# Shaping a minibinder against a Paenibacillus DinB-like protein

The target is a DinB-like domain-containing protein from Paenibacillus.

Target sequence: MSNSFIFTWTARNRQNIQKYFENLPEEHRTTVPQGFNNNLHWQIGHIVTVTDGIVYGFAGKEPKLPKAYSEFFGPGTKPAEWNGEPPAWDEIIKVLNEQPEQLREVFADQLDTPVGKADNFAGAKVINDLLELNLSHESSHSGMINAMSRLLKQG

Starting binder sequence: GEEEEEFYEKFFEAFQAFARFTFKAFKFLKKLAKEGGEDDDDLFSDEFFDDFNFMFYRFYLALKKFLEKNGFNFDFF

Co-folded model of the target and the binder:
């Protein structure tokens, strides 16, 4: 149950996300579809940024991503309020693809290790709980990406 | 303010409880499939991932509507 399954599932989901928008023109990456307040560029940035914060942060480790990620993609941000240039799409895609294996390298032998932060309002008791919580948050955004991509294809 | 922060924390906790329950159910179904001789690969189909992601998105939408109807901005998720 807590062996390599969670990391494989996360990696598979990262591939599935990219299928939703693989045939969209590049201009749609920054288009805000009707009914949303963000775009696909923000969405993929948000997924990797929150993964970094939830898993490494609650595990008591330093975030791996540059501060620009939290500044542009962190909770509560949106493209309409961006100041400056966010991390580039291709940079985020690279992180999206590499992050699941990086998580495995750090945490595969620690899945049952207690979470170090005492004020964990999410109810996570062990590292595996953080990985499951993160995948669930990511899955909500994966569904949003699918919906956004379908709207953008209709035009 | 302080009341709004407590409300968002409780909302986040409720979302996470739903996610934890759902993932436990999935682990149970995976265990049953393995006992039936099925390979884990069937659980990784594109269709299953789409359904899994759609379920979480629908739950998010329901919670978002409830929060916004009650006057809370839900832009930070």
């Amino acid at each position: 149950m807590s062996n390599s399954f969670i990391f494989t599932w996360t990696a598979r989901n990262r591939q599935n996300i990219q299928k939703y928008f693989e045939n969209l023109p590049e201009e749609h990456r920054t288009t805000v579809p009707q009914g949303f307040n963000n775009n696909l560029h923000w969405q993929i940035g948000h997924i990797v940024t929150v993964t970094d914060g939830i898993v490494y942060g609650f595990a008591g480790k330093e975030p791996k991503l540059p501060k620009a990620y939290s500044e542009f993609f962190g909770p509560g941000t949106k493209p309409a309020e961006w100041n400056g240039e966010p991390p580039a799409w291709d940079e985020i895609i690279k992180v999206l693809n590499e992050q699941p294996e990086q998580l495995r390298e750090v945490f595969a032998d620690q899945l049952d290790t207690p979470v170090g932060k005492a004020d964990n309002f999410a109810g996570a008791k062990v590292i595996n709980d953080l990985l499951e919580l993160n995948l669930s948050h990511e899955s909500s955004h994966s569904g949003m990406i699918n919906a956004m991509s379908r709207l953008l294809k209709q035009g | 303010g302080e009341e709004e922060e407590e409300f968002y924390e409780k909302f986040f906790e409720a979302f996470q409880a739903f996610a934890r329950f759902t993932f436990k159910a999935f682990k149970f179904l995976k265990k049953l499939a393995k006992e039936g001789g099925e390979d884990d690969d069937d659980l990784f189909s594109d269709e299953f991932f789409d359904d899994f992601n759609f379920m979480f998105y629908r739950f998010y939408l329901a919670l978002k509507k409830f929060l916004e109807k009650n006057g809370f901005n839900f832009d930070f998720f």

All structures and binding outcomes described here come from computation, and none has been measured.

## The helices around target Trp9

The first candidate changes binder Phe23 to Val and Phe76 to Lys, and ranks far lower than the starting design, our initial template. Phe23 lies against target Glu132 and Leu135, and Phe76 against target Pro75. The candidate has no reliable placement, so neither substitution can be singled out.

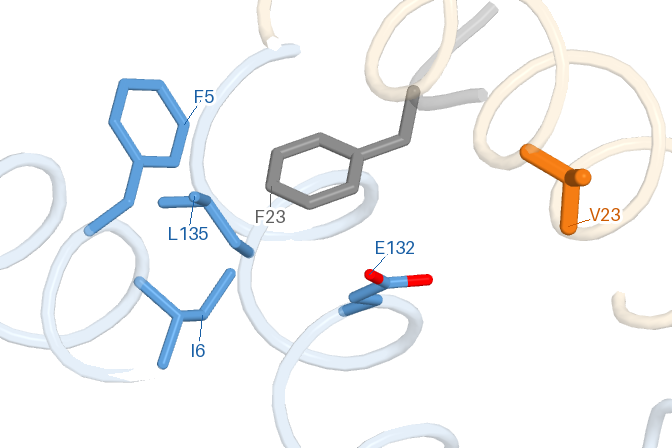
Phe23 to Val, with the old side chain gray, the new one orange, and target Phe5, Ile6, Glu132 and Leu135 blue. In every panel, a dashed line is a polar contact in that particular model; the description keeps to bonds found in a majority of the models.

Phe49 to Trp, in the binder's second helix, is predicted to weaken binding greatly. The phenyl ring sits among target Trp9, Arg12, Asn13 and Asn16. No convincing complex emerges with the indole, which is probably too large for this spot.

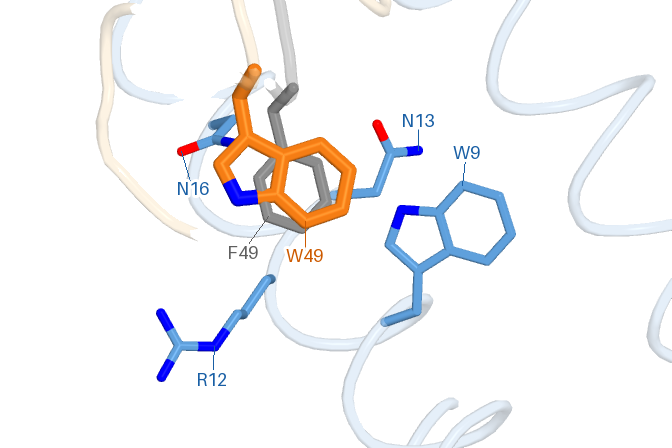
Phe49 to Trp among target Trp9, Arg12, Asn13 and Asn16.

Phe26 to Val, in the first helix, is predicted to boost binding. Where the ring packs against target Trp9, valine meets both Trp9 and Phe5, perhaps because a compact side chain nestles better between them. This becomes the template.

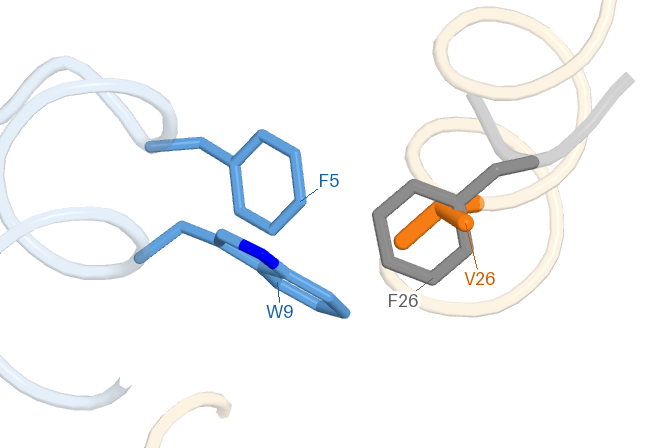
Phe26 to Val beside target Phe5 and Trp9.

## Polar contacts and the aromatic face

Arg20 to Trp with Asp50 to Ser gives a much poorer predicted binder. The pair removes a salt bridge to target Asp129 and a carboxylate that hydrogen-bonds to target Asn16 and Tyr20. Either loss could matter, and the new residues cannot be placed with confidence.

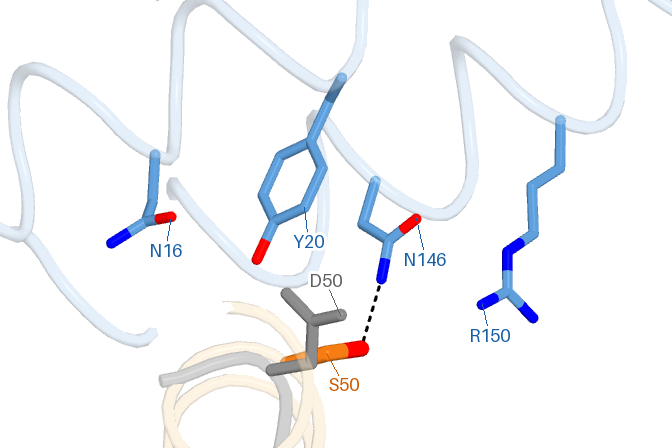
Asp50 to Ser near target Asn16 and Tyr20.

Combining Phe15 to Tyr, Arg20 to Met and Phe52 to His also ranks far lower. Binder Phe15 only grazes the target, but Arg20 supplies that salt bridge and Phe52 rests on target Trp9 and Ser139. Without a dependable structure, the cause stays unresolved.

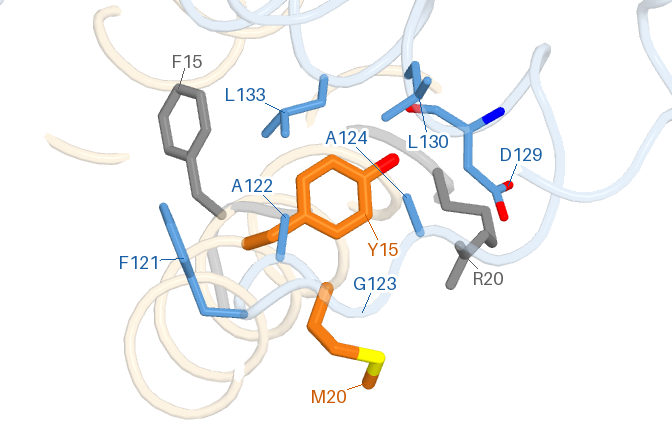
Phe15 to Tyr and Arg20 to Met, overlaid on the template's pose near target Phe121, Asp129 and Leu133.

Phe56 to Gly with Asp75 to Phe is predicted to diminish binding sharply. Binder Asp75 makes little contact, whereas Phe56 covers target Ser136, Ser139 and Ser140. Glycine removes that cover and may loosen the helix, though no trustworthy pose is available to confirm this.

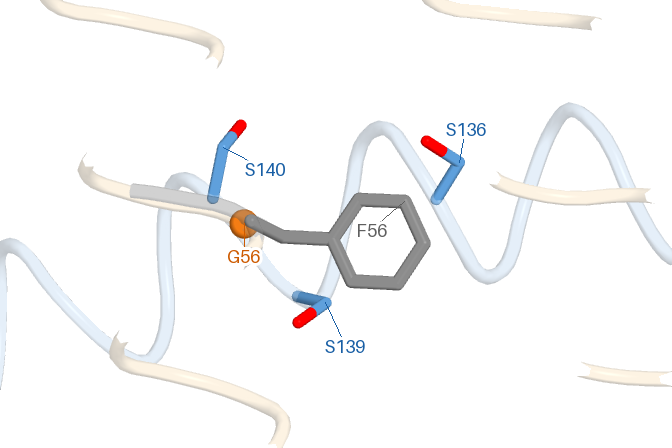
Phe56 to Gly over target Ser136, Ser139 and Ser140.

With Phe56 to Tyr alone, the candidate is expected to be a much weaker binder. Tyrosine still covers the serines and hydrogen-bonds to target Ser136, but binder Asn53 loses its bond to target Ser139, and binder Phe77 leaves target His137. Accommodating the hydroxyl seems to disturb the neighbours.

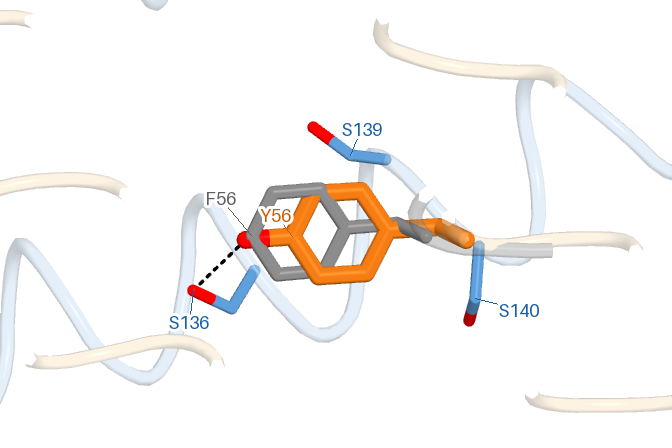
Phe56 to Tyr against target Ser136, Ser139 and Ser140.

## The tail and the flanking helix positions

Phe76 to Tyr and Phe77 to Ala, at the binder's C terminus, together rank far lower. Alanine keeps backbone hydrogen bonds to the target's histidines but loses the ring's packing against target His137 and Ser140. Residue 76 moves from target Pro75 to Trp42 and His141, which apparently does not compensate.

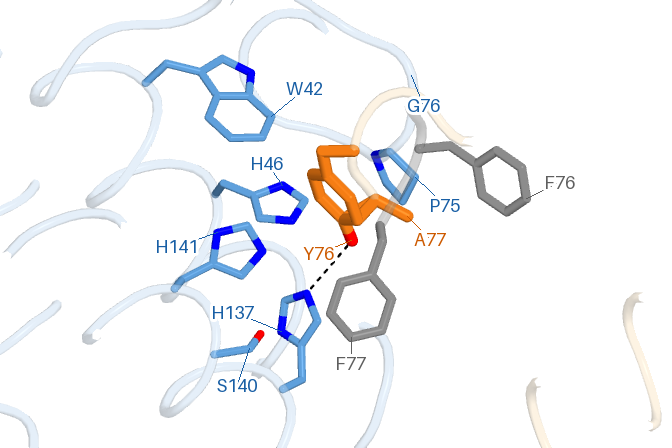
Phe76 to Tyr and Phe77 to Ala near target Trp42, Pro75, His137 and His141.

Phe23 to Val, Phe44 to Leu and Phe77 to Leu are jointly predicted to weaken binding severely. These rings contact separate target patches, around Leu135, Trp9 and His137 respectively. Shrinking them all leaves no credible docking arrangement and no way to apportion blame.

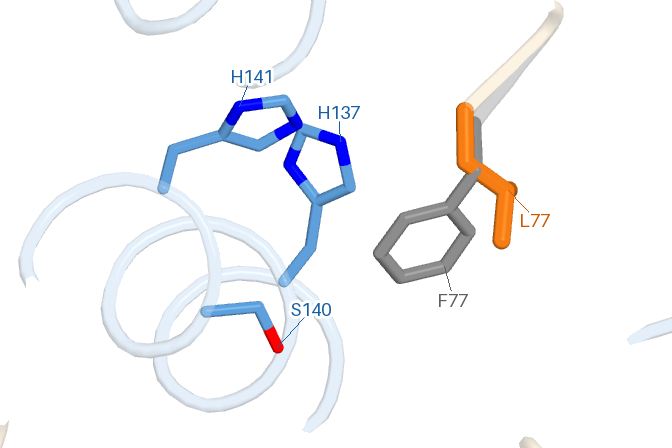
Phe77 to Leu beside target His137, Ser140 and His141.

Phe23 to Arg makes a poorer predicted binder. The ring spans target Ile6, Glu132 and Leu135, while arginine merely brushes target Ala122 and forms no salt bridge with the glutamate. This site appears to need hydrophobic bulk more than charge.

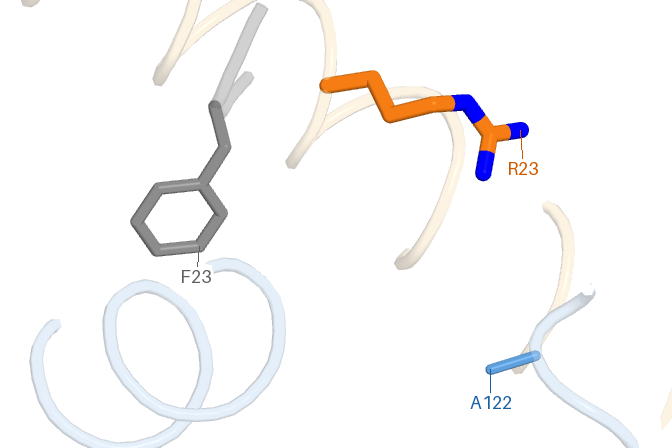
Phe23 to Arg near target Ala122, with the old binder overlaid on the new pose.

The candidate carrying Phe15 to His and Asp50 to Val ranks far lower. Histidine gains hydrogen bonds to target Ser136 and Ser140, but valine cannot keep those to target Asn16 and Tyr20. Binder Phe44 and Phe49 also lose some packing, so the cost may be distributed.

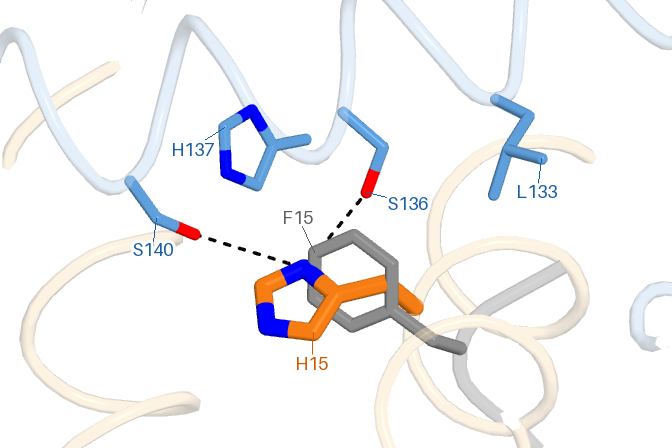
Phe15 to His facing target Leu133, Ser136, His137 and Ser140.

Asp50 to Tyr by itself is predicted to diminish binding. Packing against target Tyr20 survives, but the hydrogen bonds to it and to target Asn16 disappear, suggesting that they are what makes aspartate useful here.

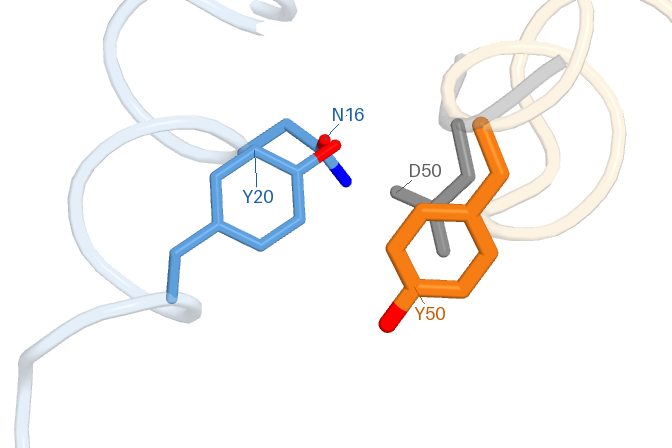
Asp50 to Tyr beside target Asn16 and Tyr20.

## Along the target's N-terminal helix

Phe49 to Ile with Phe76 to Lys ranks higher, and both enter the template. Isoleucine retains target Trp9, Arg12 and Asn13, while lysine only skims target Pro75 and Gly76. Elsewhere, binder Gln16 and Arg20 gain hydrogen bonds to the target backbone at Ala122 and Gly123. Credit cannot be divided, but tolerance of Lys76 points to Val23 as the likelier problem in the first candidate.

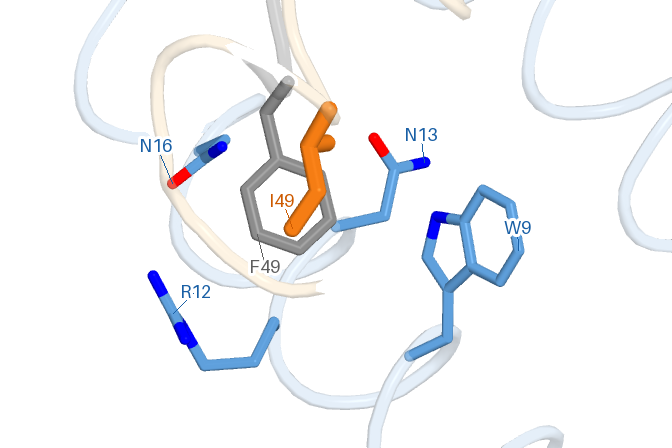
Phe49 to Ile among target Trp9, Arg12, Asn13 and Asn16.

Phe44 to Leu, in the loop between the binder's helices, is predicted to strengthen binding and is carried forward. Leucine keeps the packing against target Phe5 and Trp9 and the backbone bond to Arg12, and adds Thr8. Binder Lys27 and Asp40 now reach target Met1 and Phe5 respectively, as though the smaller residue allows a closer fit, although binder Arg20 loses its salt bridge.

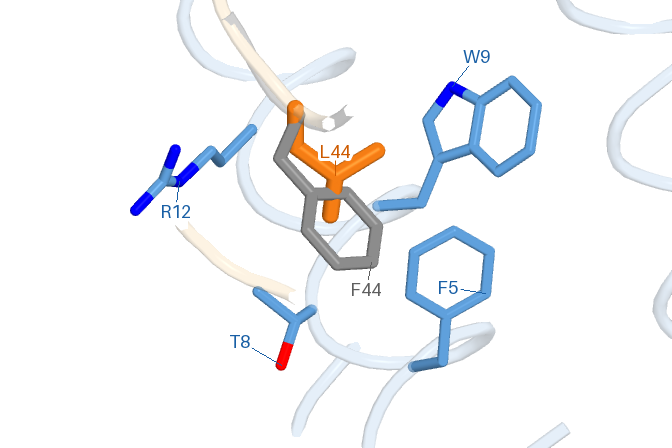
Phe44 to Leu against target Phe5, Thr8, Trp9 and Arg12.

## The helical framework and connecting loop

Tyr8 to Glu yields a much poorer predicted binder. Neither residue touches the target consistently, so direct contacts do not explain this. Binder Phe15, Gln16 and Lys27 all lose interactions, hinting that tyrosine helps position the first helix.

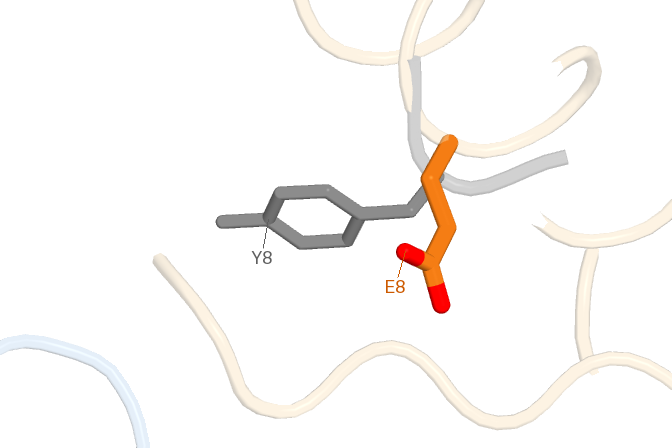
Tyr8 to Glu, with no target residue near enough to draw.

Phe23 to Ile, Phe56 to Leu and Phe77 to Leu together rank far lower. Isoleucine keeps much of the old packing, but Leu56 lets go of target Ser136 and Leu77 has no lasting contact. Binder Phe15 also shifts off target Leu133, Ser136 and His137. Hydrophobicity alone seems insufficient to replace this set of rings.

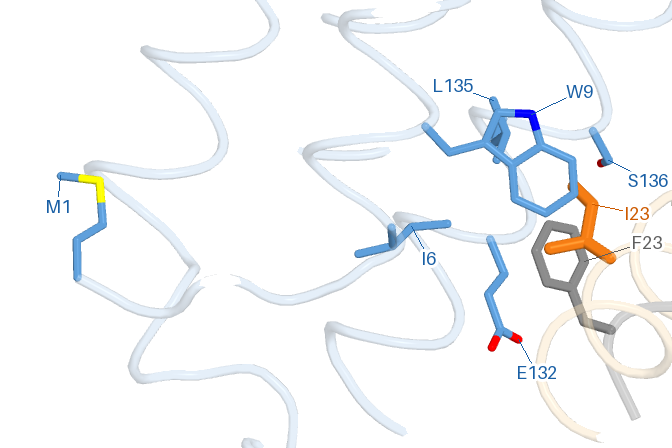
Phe23 to Ile near target Trp9, Glu132, Leu135 and Ser136.

Thr22 to Met, Lys30 to Leu and Asp40 to Glu give a better predicted binder, which becomes the template. Residue 22 has no steady target contact in either form, and residue 30 keeps target Met1 and Phe5. The longer glutamate preserves aspartate's contacts with target Ser2 and Phe5 and adds hydrogen bonds to the backbone of Met1 and Ser2. That reach may help, though its contribution is not isolated.

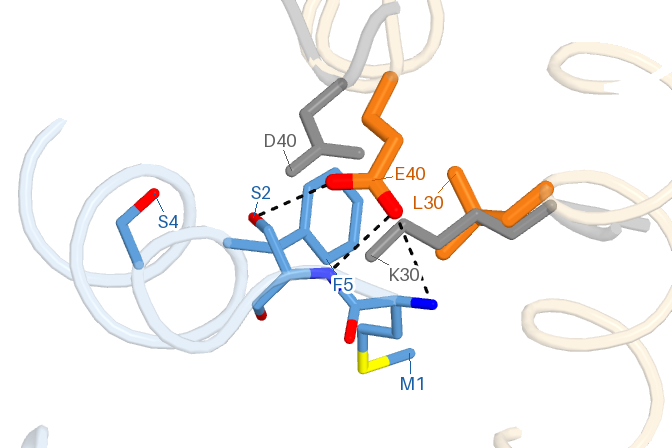
Asp40 to Glu and Lys30 to Leu around target Met1, Ser2 and Phe5.

With Ala19 to Val, Phe56 to Leu and Tyr60 to His, the candidate is expected to be a far weaker binder. Valine settles against target Ser136, but leucine retains only target Ser139, and histidine scarcely reaches target Met144, where tyrosine packs. Binder Phe15 loses its packing too. Reduced coverage of this target helix is a plausible cause.

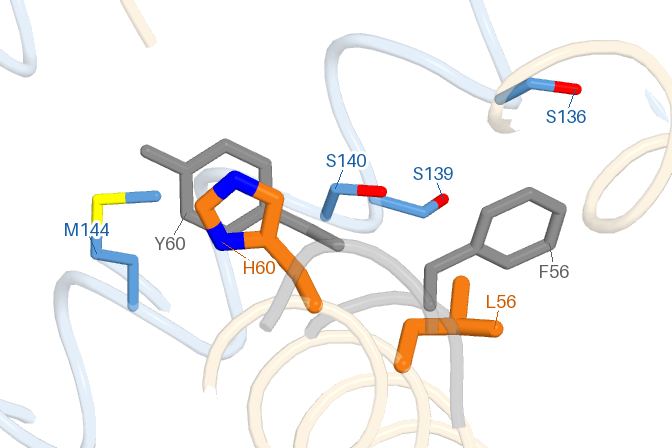
Phe56 to Leu and Tyr60 to His along target Ser136, Ser139, Ser140 and Met144.

## The whole interface

The best design carries Thr22 to Met, Phe26 to Val, Lys30 to Leu, Asp40 to Glu, Phe44 to Leu, Phe49 to Ile and Phe76 to Lys. It ranks far higher than the start, and its interface is predicted with confidence.

Final binder sequence: GEEEEEFYEKFFEAFQAFARFMFKAVKFLLKLAKEGGEDEDDLLSDEFIDDFNFMFYRFYLALKKFLEKNGFNFDKF

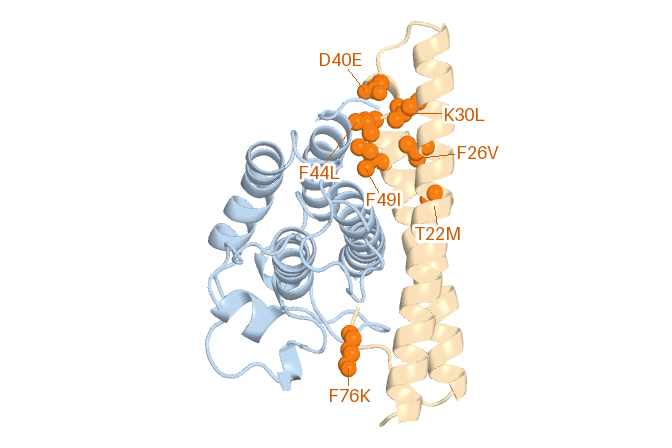
The final complex, with the target pale blue, the binder pale orange, and side chains that differ from the start as orange spheres.

Around target Phe5 and Trp9, the predictions favor compact aliphatic residues at binder positions 26, 44 and 49. Val26 and Leu44 each help alone, Ile49 succeeds as part of a pair, and tryptophan at 49 fares badly. Binder Phe48 and Phe52 complete this patch, while Leu30 and Glu40, supported only as part of a group, meet the target's N terminus.

Along the target helix from Glu132 to Met144, they favor keeping binder Phe15, Phe23, Phe56, Tyr60 and Phe77. The evidence is most direct at 23 and 56, since the others change only in combinations. Binder Asp50 is best retained for its hydrogen bonds to target Asn16 and Tyr20, next to the polar network of the unchanged binder Asn53.

The predictions argue against arginine at 23, an added hydroxyl at 56, trimming several of these rings together, and glutamate at 8, even though that position makes no steady target contact. A new hydrogen bond is no guarantee of improvement when existing contacts are lost with it.